# Mutating a minibinder against an Amphi-Trp domain

A lone glycine interrupts a run of glutamates in a β-strand of the target, a bacterial Amphi-Trp domain-containing protein. This acidic stretch formed the centre of the site for a 65-residue minibinder. Every structure and binding outcome described here was computed, not measured.

Target: MTPERWETIKQSVKKQFKVEEEGAEDLLVETGEGSVKQGEAEFVIFESPLGRLKLQLQKKPKLEEKKFHYSHQQGKGARVEYKFSEDEIVLTFKAYKWDDAQDEWKEMDADKFSNF

Starting binder: SPEEERLVREFLPIFMEYIRENGGWLKQSEVIALFQRHGLSAQMAYIILRPLRRILREMRAAAAQ

Here is the predicted structure of the unmutated complex.
Amino acid sequence: MTPERWETIKQSVKKQFKVEEEGAEDLLVETGEGSVKQGEAEFVIFESPLGRLKLQLQKKPKLEEKKFHYSHQQGKGARVEYKFSEDEIVLTFKAYKWDDAQDEWKEMDADKFSNF
Amino acid sequence: SPEEERLVREFLPIFMEYIRENGGWLKQSEVIALFQRHGLSAQMAYIILRPLRRILREMRAAAAQ
């Protein structure tokens, strides 16, 4: 998936369907100690004959380094810090369908939208 | 929760002004920063943004009638 193809897909959606929402949202991953921002995604949410759909281009920095911090964090031993690349971004295309019964997005096969 | 509902009501006009100024485009990181400038923690800003986005979608659906 490329940024140019993503833009083509978005324009195709806007021409064919009623768009409910579009923008950029934070990608959060849950940890044992709370949520951590992993990246950002552009998205479009629209109504279709298949139901309410969400297409998303996820943009995550590549993990470059895992740091250990000793002595300066005395009392707890080592502390771990993650460093992400500012120069390398991993792009992932995702598709979801809204599940009314469970009130949540369910991932679906994004290949259905590969010809948009 | 009652506290979250109060904050949603308090921040709705701020959120709606942001949306109008941005032509309907929602950049979540900018909204989080805006809410933090108004005194919310990042965590609480994320929490109330979900119902605020729902309210926006409902208002747009009603306006499209």
């Amino acid at each position: 998936m490329t940024p140019e193809r993503w833009e083509t897909i978005k324009q195709s959606v806007k021409k064919q369907f009623k768009v409910e929402e579009e923008g950029a949202e934070d990608l959060l991953v849950e940890t044992g100690e709370g949520s951590v921002k992993q990246g950002e995604a552009e998205f479009v949410i629209f109504e279709s004959p298949l139901g309410r759909l969400k297409l998303q281009l996820q943009k995550k920095p590549k993990l470059e380094e895992k740091k250990f911090h000793y002595s300066h964090q005395q009392g707890k031993g080592a502390r771990v810090e993650y460093k992400f690349s500012e120069d390398e971004i991993v792009l992932t295309f995702k598709a979801y369908k809204w599940d009314d019964a469970q009130d949540e997005w369910k991932e679906m096969d994004a290949d259905k939208f590969s010809n948009f | 929760s009652p506290e979250e509902e109060r904050l949603v009501r308090e921040f709705l006009p701020i959120f709606m002004e942001y949306i109008r100024e941005n032509g309907g485009w929602l950049k979540q990181s900018e909204v989080i920063a805006l809410f933090q400038r108004h005194g919310l923690s990042a965590q609480m800003a994320y929490i109330i943004l979900r119902p605020l986005r729902r309210i926006l979608r409902e208002m747009r659906a009603a306006a499209a009638q």

The starting binder made backbone hydrogen bonds to this strand through a loop and the beginning of helix 2. Helix 3 presented a tyrosine and arginines to the target's carboxylates. All mutations were in the binder, and each trial was made from and compared with the incumbent, the best design up to that point.

## Trial 1: Gln28Glu

Gln28, in helix 2, lay against target Glu25 and Asp26 and hydrogen-bonded to the backbones of Ala24 and Asp26. With glutamate there, the modelled interface improved, and the mutation was carried forward. Glu28 kept these contacts but brought a negative charge near Asp26, while binder Arg57 lost its salt bridge to target Glu21. The contacts did not explain the gain.

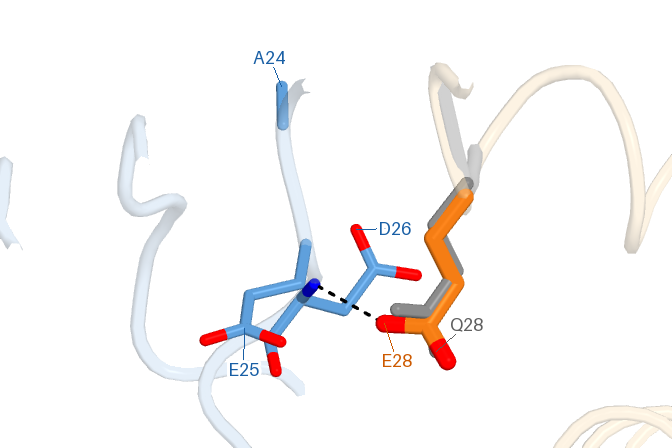
Gln28Glu beside target Ala24, Glu25 and Asp26, with the old side chain gray, the new one orange and target residues blue. Dashes in these pictures mark polar contacts in a single prediction; the text goes by what most predictions agree on, which may be fewer bonds.

## Trial 2: Trp25Ser + Glu28Lys

Loop residue Trp25 covered target Glu22 and Gly23, and Glu28 sat against target Glu25 and Asp26. The variant was predicted to bind far worse and could not be placed reliably. Glycine leaves the backbone exposed for a flat ring to rest on, so losing the indole may have outweighed any attraction between lysine and the acids.

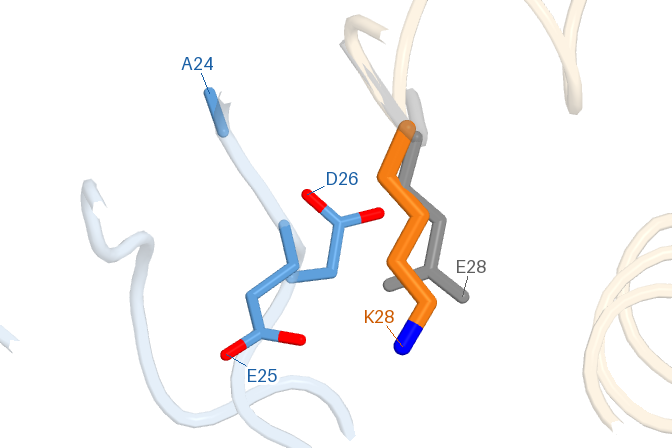
Glu28Lys with target Ala24, Glu25 and Asp26.

## Trial 3: Trp25Asn + Ser29Asn

This trial replaced the ring over target Glu22 and Gly23 together with Ser29, a helix 2 residue that only grazed target Asp26, Lys37 and Glu40. The modelled interface deteriorated sharply, leaving no dependable binding mode. Asparagine offers much less surface than tryptophan, although the change at position 29 could also have contributed.

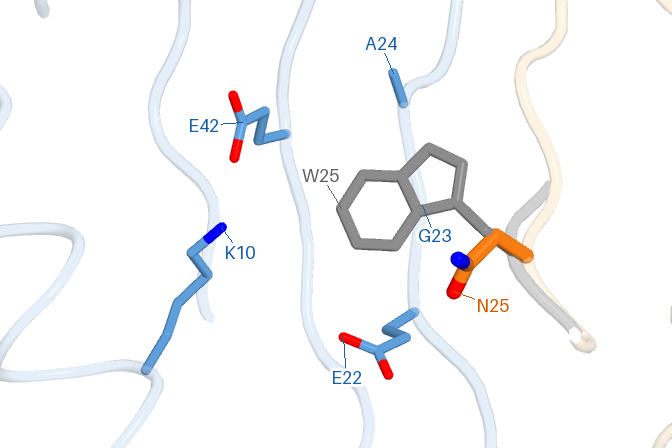
Trp25Asn with target Lys10, Glu22, Gly23, Ala24 and Glu42.

## Trial 4: Ser29His + Arg53Glu

Ser29 was peripheral, whereas Arg53, in helix 3, formed salt bridges with target Glu21 and Glu25. The pair was predicted to weaken binding greatly, and the position of the binder became uncertain. Charge reversal between those glutamates would turn attraction into repulsion, a likely cause even though the histidine was not tested alone.

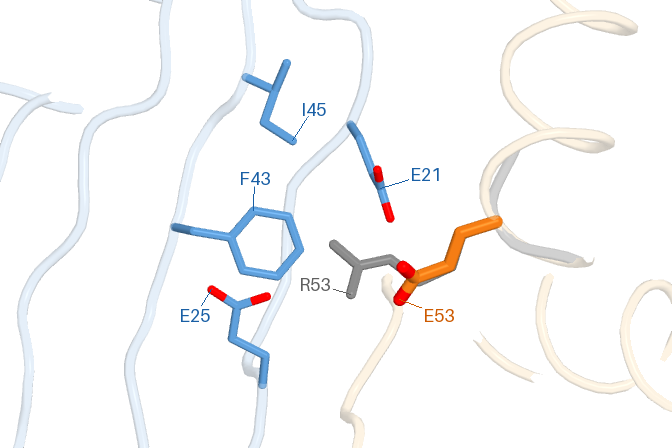
Arg53Glu with target Glu21, Glu25, Phe43 and Ile45.

## Trial 5: Lys27Ile + Arg53Tyr

In the incumbent, loop residue Lys27 brushed target Ala24 and Glu40, and Arg53 bridged Glu21 and Glu25. This variant was expected to be a much weaker binder and had no trustworthy placement. Tyrosine can donate a hydrogen bond but cannot replace a salt bridge, and removing two positive charges probably suited the acidic site poorly.

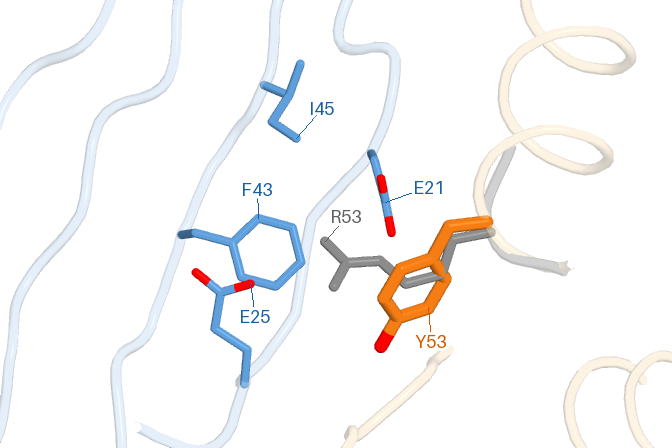
Arg53Tyr with target Glu21, Glu25, Phe43 and Ile45.

## Trial 6: Arg53Met + Ala64Glu

The arginine bridging target Glu21 and Glu25 was changed along with Ala64, a residue of the C-terminal loop in marginal contact with target Lys18. Binding was predicted to be far worse, with no well-defined complex. Methionine has much of arginine's reach without its charge, suggesting that length was insufficient, though Glu64 may have shared the blame.

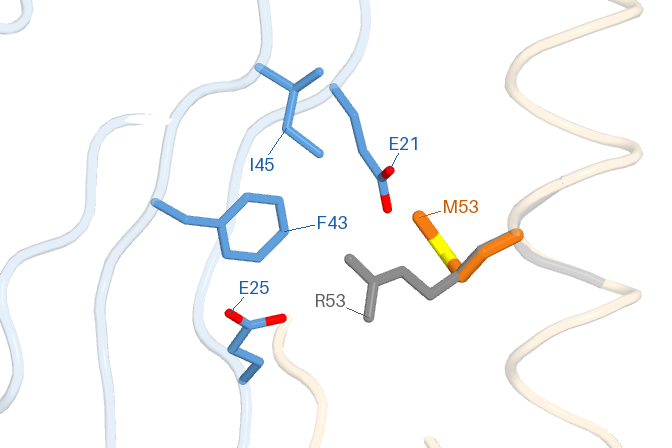
Arg53Met with target Glu21, Glu25, Phe43 and Ile45.

## Trial 7: Arg57Lys

Arg57, in helix 3, rested against the similarly charged target Arg52. The modelled interface deteriorated with lysine. Lys57 formed a salt bridge with target Glu20 but stayed near Arg52, and binder Ser29 gained a hydrogen bond to target Glu40. Meanwhile, binder Leu26 and Arg60 lost hydrogen bonds to the backbones of target Glu22 and Glu20, respectively. These losses apparently outweighed the new interactions.

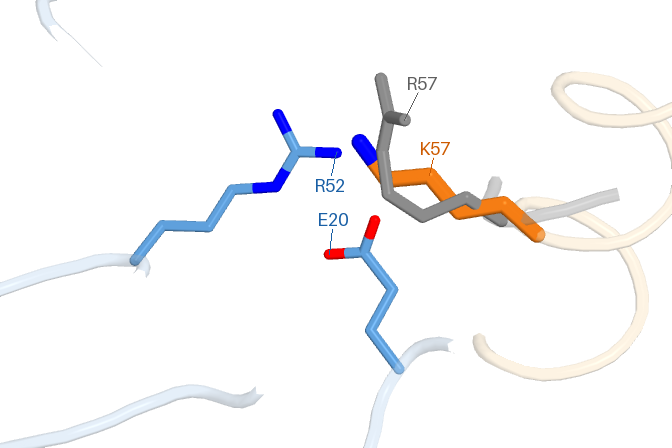
Arg57Lys with target Glu20 and Arg52.

## Trial 8: Leu26Asn + Tyr46Phe

Loop residue Leu26 paired its backbone with target Glu22 and Ala24. Tyr46, in helix 3, lay against target Asp26 and Leu28 and hydrogen-bonded to the aspartate. The double mutant was predicted to bind much worse and could not be positioned with confidence. Phenylalanine lacks the hydroxyl for that bond, and asparagine may have unsettled the loop, but the effects could not be separated.

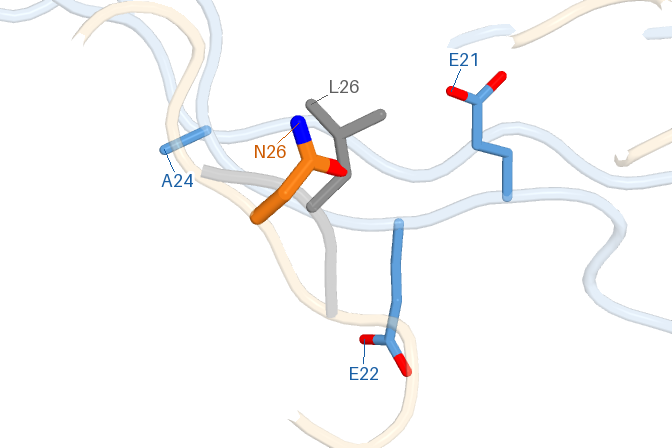
Leu26Asn with target Glu21, Glu22 and Ala24.

## Trial 9: Ile32Met

Ile32, in helix 2, made only glancing contact with target Asp26. Methionine was predicted to weaken binding. Its contact with Asp26 was equally marginal, so the interface offered no explanation. The branched isoleucine may have supported the binder's own fold better.

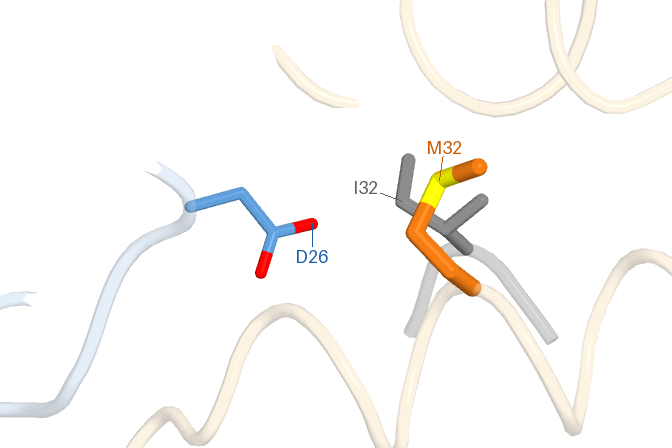
Ile32Met with target Asp26.

## Trial 10: Leu26Ile + Ala64Leu

Leu26 made backbone hydrogen bonds to target Glu22 and Ala24, and Ala64 hardly reached target Lys18. The result was expected to be a weaker binder. Ile26 touched Glu21 and kept the bond to Ala24 but lost the one to Glu22, while Leu64 settled against Lys18. As in trial 7, added side-chain contact seemed not to compensate for reduced backbone pairing.

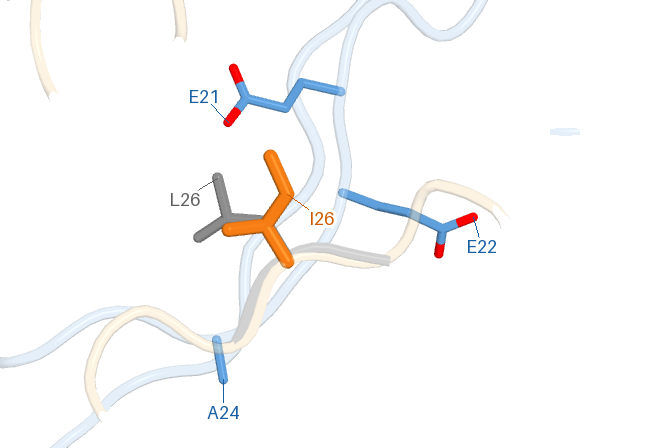
Leu26Ile with target Glu21, Glu22 and Ala24.

## Trial 11: Leu26Tyr + Ser29Leu

Larger side chains replaced Leu26, which paired with target Glu22 and Ala24, and Ser29, which skirted target Asp26, Lys37 and Glu40. The modelled interface deteriorated severely, and no reliable arrangement emerged. Tyrosine may have distorted the loop, or leucine may have fitted poorly among the charged residues.

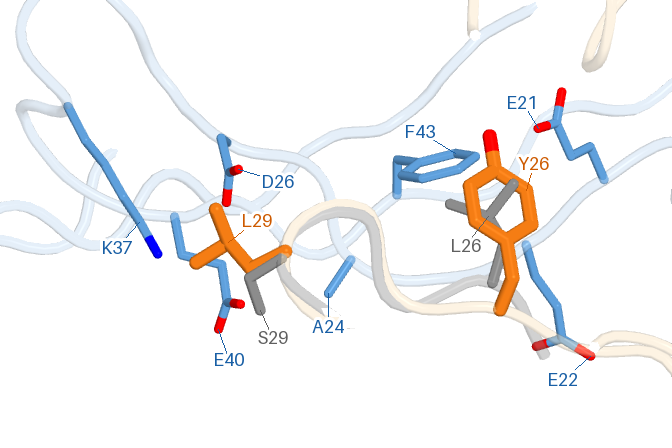
Leu26Tyr + Ser29Leu with target Glu21, Glu22, Ala24, Asp26, Lys37, Glu40 and Phe43.

## Trial 12: Glu28Gln + Arg53Met

Glu28, against target Glu25 and Asp26, reverted to glutamine, and methionine replaced the arginine bridging target Glu21 and Glu25. The variant was predicted to bind worse, and its placement was uncertain. It differed from the starting binder only at position 53, which strengthened the inference that the arginine's salt bridges helped fix the binder in place.

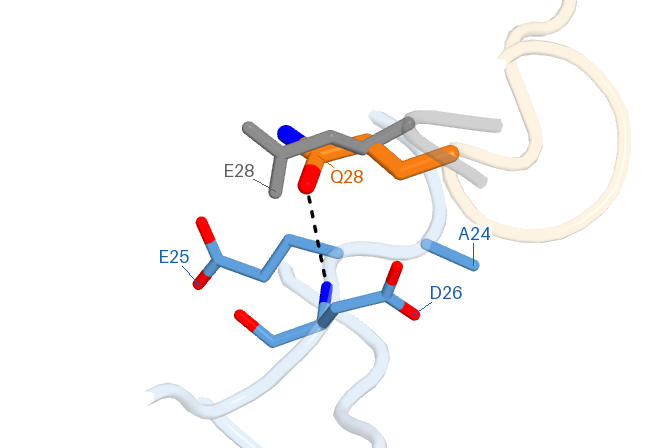
Glu28Gln with target Ala24, Glu25 and Asp26.

## Trial 13: Trp25Ile + Ser29Lys

Trp25 lay over target Glu22 and Gly23, with Ser29 at the fringe near target Asp26, Lys37 and Glu40. A far weaker binder was expected from this pair, which yielded no convincing complex. Isoleucine is hydrophobic but not flat, so shape may have mattered at position 25. Lys29 could also have been repelled by target Lys37.

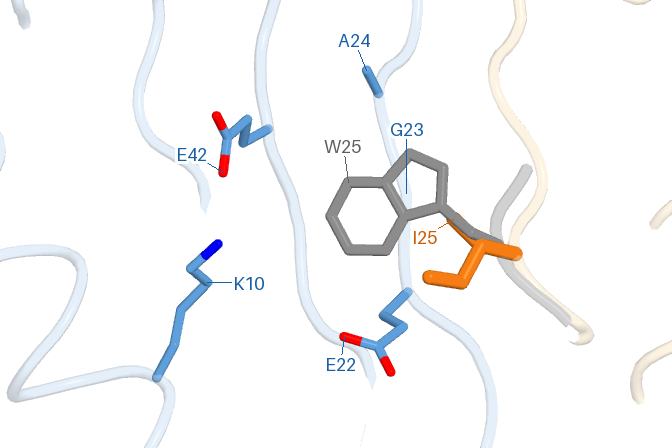
Trp25Ile with target Lys10, Glu22, Gly23, Ala24 and Glu42.

## Trial 14: Trp25Lys + Glu28Arg

Positive charges replaced Trp25, over target Glu22 and Gly23, and Glu28, beside target Glu25 and Asp26. They were predicted to weaken binding substantially, and the binding mode was unresolved. Complementing the strand's overall charge was apparently not enough. As in trial 2, the cost of losing the ring could not be distinguished from that of losing Glu28.

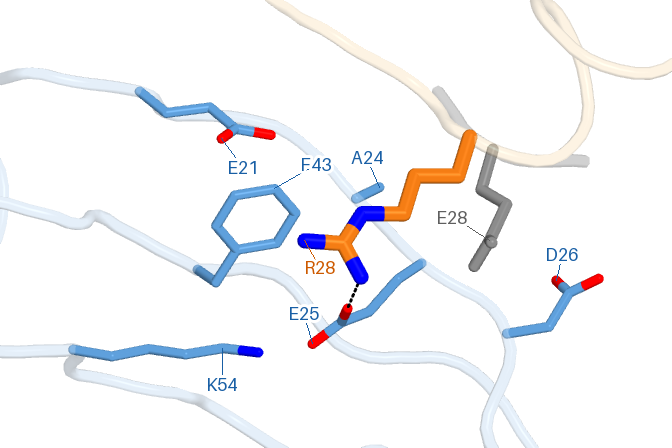
Glu28Arg with target Glu21, Ala24, Glu25, Asp26, Phe43 and Lys54.

## Trial 15: Trp25Tyr + Ala33Glu

Trp25 covered target Glu22 and Gly23, whereas Ala33, in helix 2, had no consistent target contact. The variant was predicted to bind better and became the incumbent, carrying both mutations forward. Tyr25 covered the same residues, reached Ala24 and hydrogen-bonded to the Gly23 backbone. Glu33 remained off the interface. Keeping a flat ring while extending its contacts plausibly explained the gain, although an indirect effect of Glu33 was not excluded.

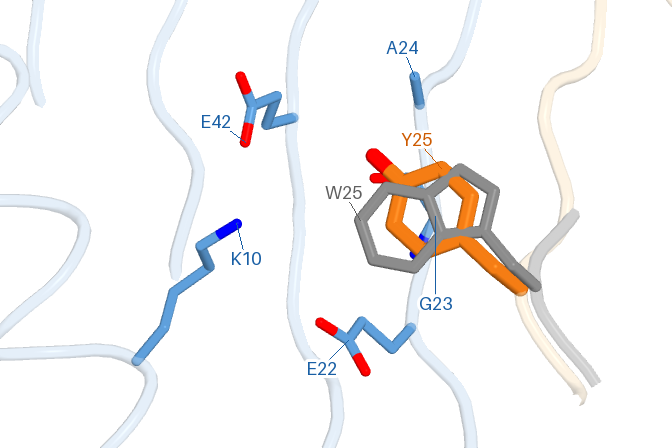
Trp25Tyr with target Lys10, Glu22, Gly23, Ala24 and Glu42.

## Trial 16: Ala42Glu + Arg57Trp

Both positions were in helix 3. Ala42 had no lasting target contact, and Arg57 now lay against target Glu20 and the like-charged Arg52. The modelled interface improved greatly, and both mutations were kept.

Trp57 nestled against target Glu20, Glu21, Ile45, Arg52, Trp98 and Trp105 and hydrogen-bonded to Glu21, while Glu42 stayed clear of the target. Elsewhere, binder Leu26 gained contact with target Glu21, and Lys27 regained the salt bridge to target Glu40 seen in the starting design. Binder Glu28 came close to target Glu25, another acid, and Tyr25 lost its hydrogen bond to Gly23. The indole probably drove the gain by filling a partly hydrophobic patch and removing the repulsion with Arg52 that arginine and lysine both faced, though it was not tested without Glu42.

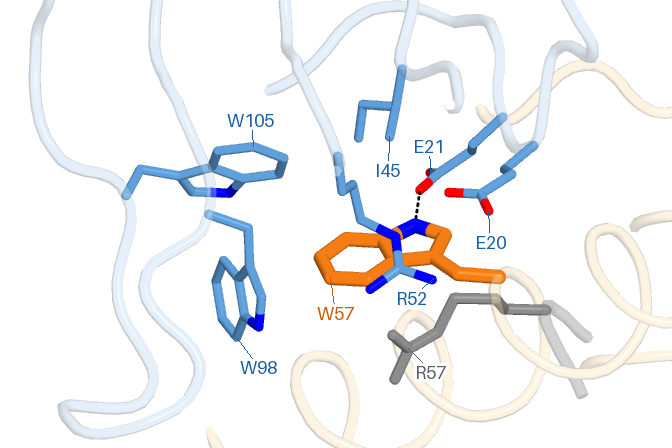
Arg57Trp with target Glu20, Glu21, Ile45, Arg52, Trp98 and Trp105.

## What the target favors

The best design came from trial 16 and carried Trp25Tyr + Gln28Glu + Ala33Glu + Ala42Glu + Arg57Trp. It had a confidently modelled interface and was expected to be a much stronger binder than the starting design.

Final binder: SPEEERLVREFLPIFMEYIRENGGYLKESEVIELFQRHGLSEQMAYIILRPLRRILWEMRAAAAQ

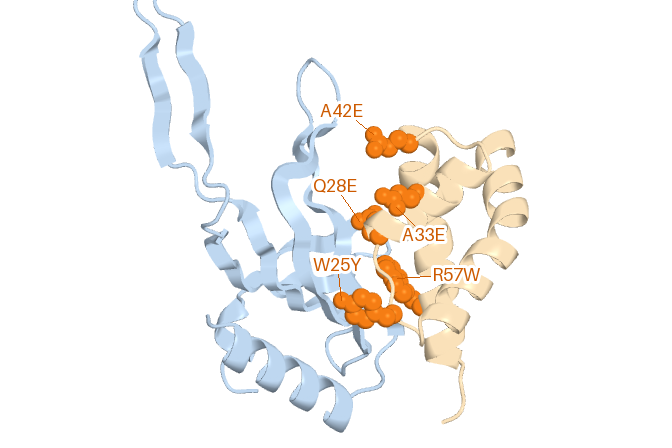
The final complex, with the target pale blue, the binder pale orange and side chains that differ from the start as orange spheres.

The predictions favored backbone pairing with the acidic strand through binder positions 26 and 28, best occupied by leucine and glutamate among the residues tried. Position 25 appeared to need an aromatic ring over target Glu22 and Gly23. In helix 3, the models favored arginine at 53, between target Glu21 and Glu25, and tryptophan at 57, against the patch formed by target Ile45, Arg52, Trp98 and Trp105.

Supporting contacts in the final model joined binder Lys27 to target Glu40, Tyr46 to Asp26 and Leu28, and Arg54 to Trp98 and Asp103. Binder Leu56, Arg60 and Ala61 extended the interface along target Glu21, Glu20 and Lys18, respectively.

The predictions argued against non-aromatic residues at 25, neutral or acidic residues at 53, a positive charge at 57, and replacement of Leu26 or Ile32. Every variant that changed Ser29 also scored poorly in the models, although that evidence, like much of the rest, came from paired mutations. Despite the site's acidity, the models rewarded positive charge only in particular places, alongside intact backbone pairing and well-placed aromatic rings.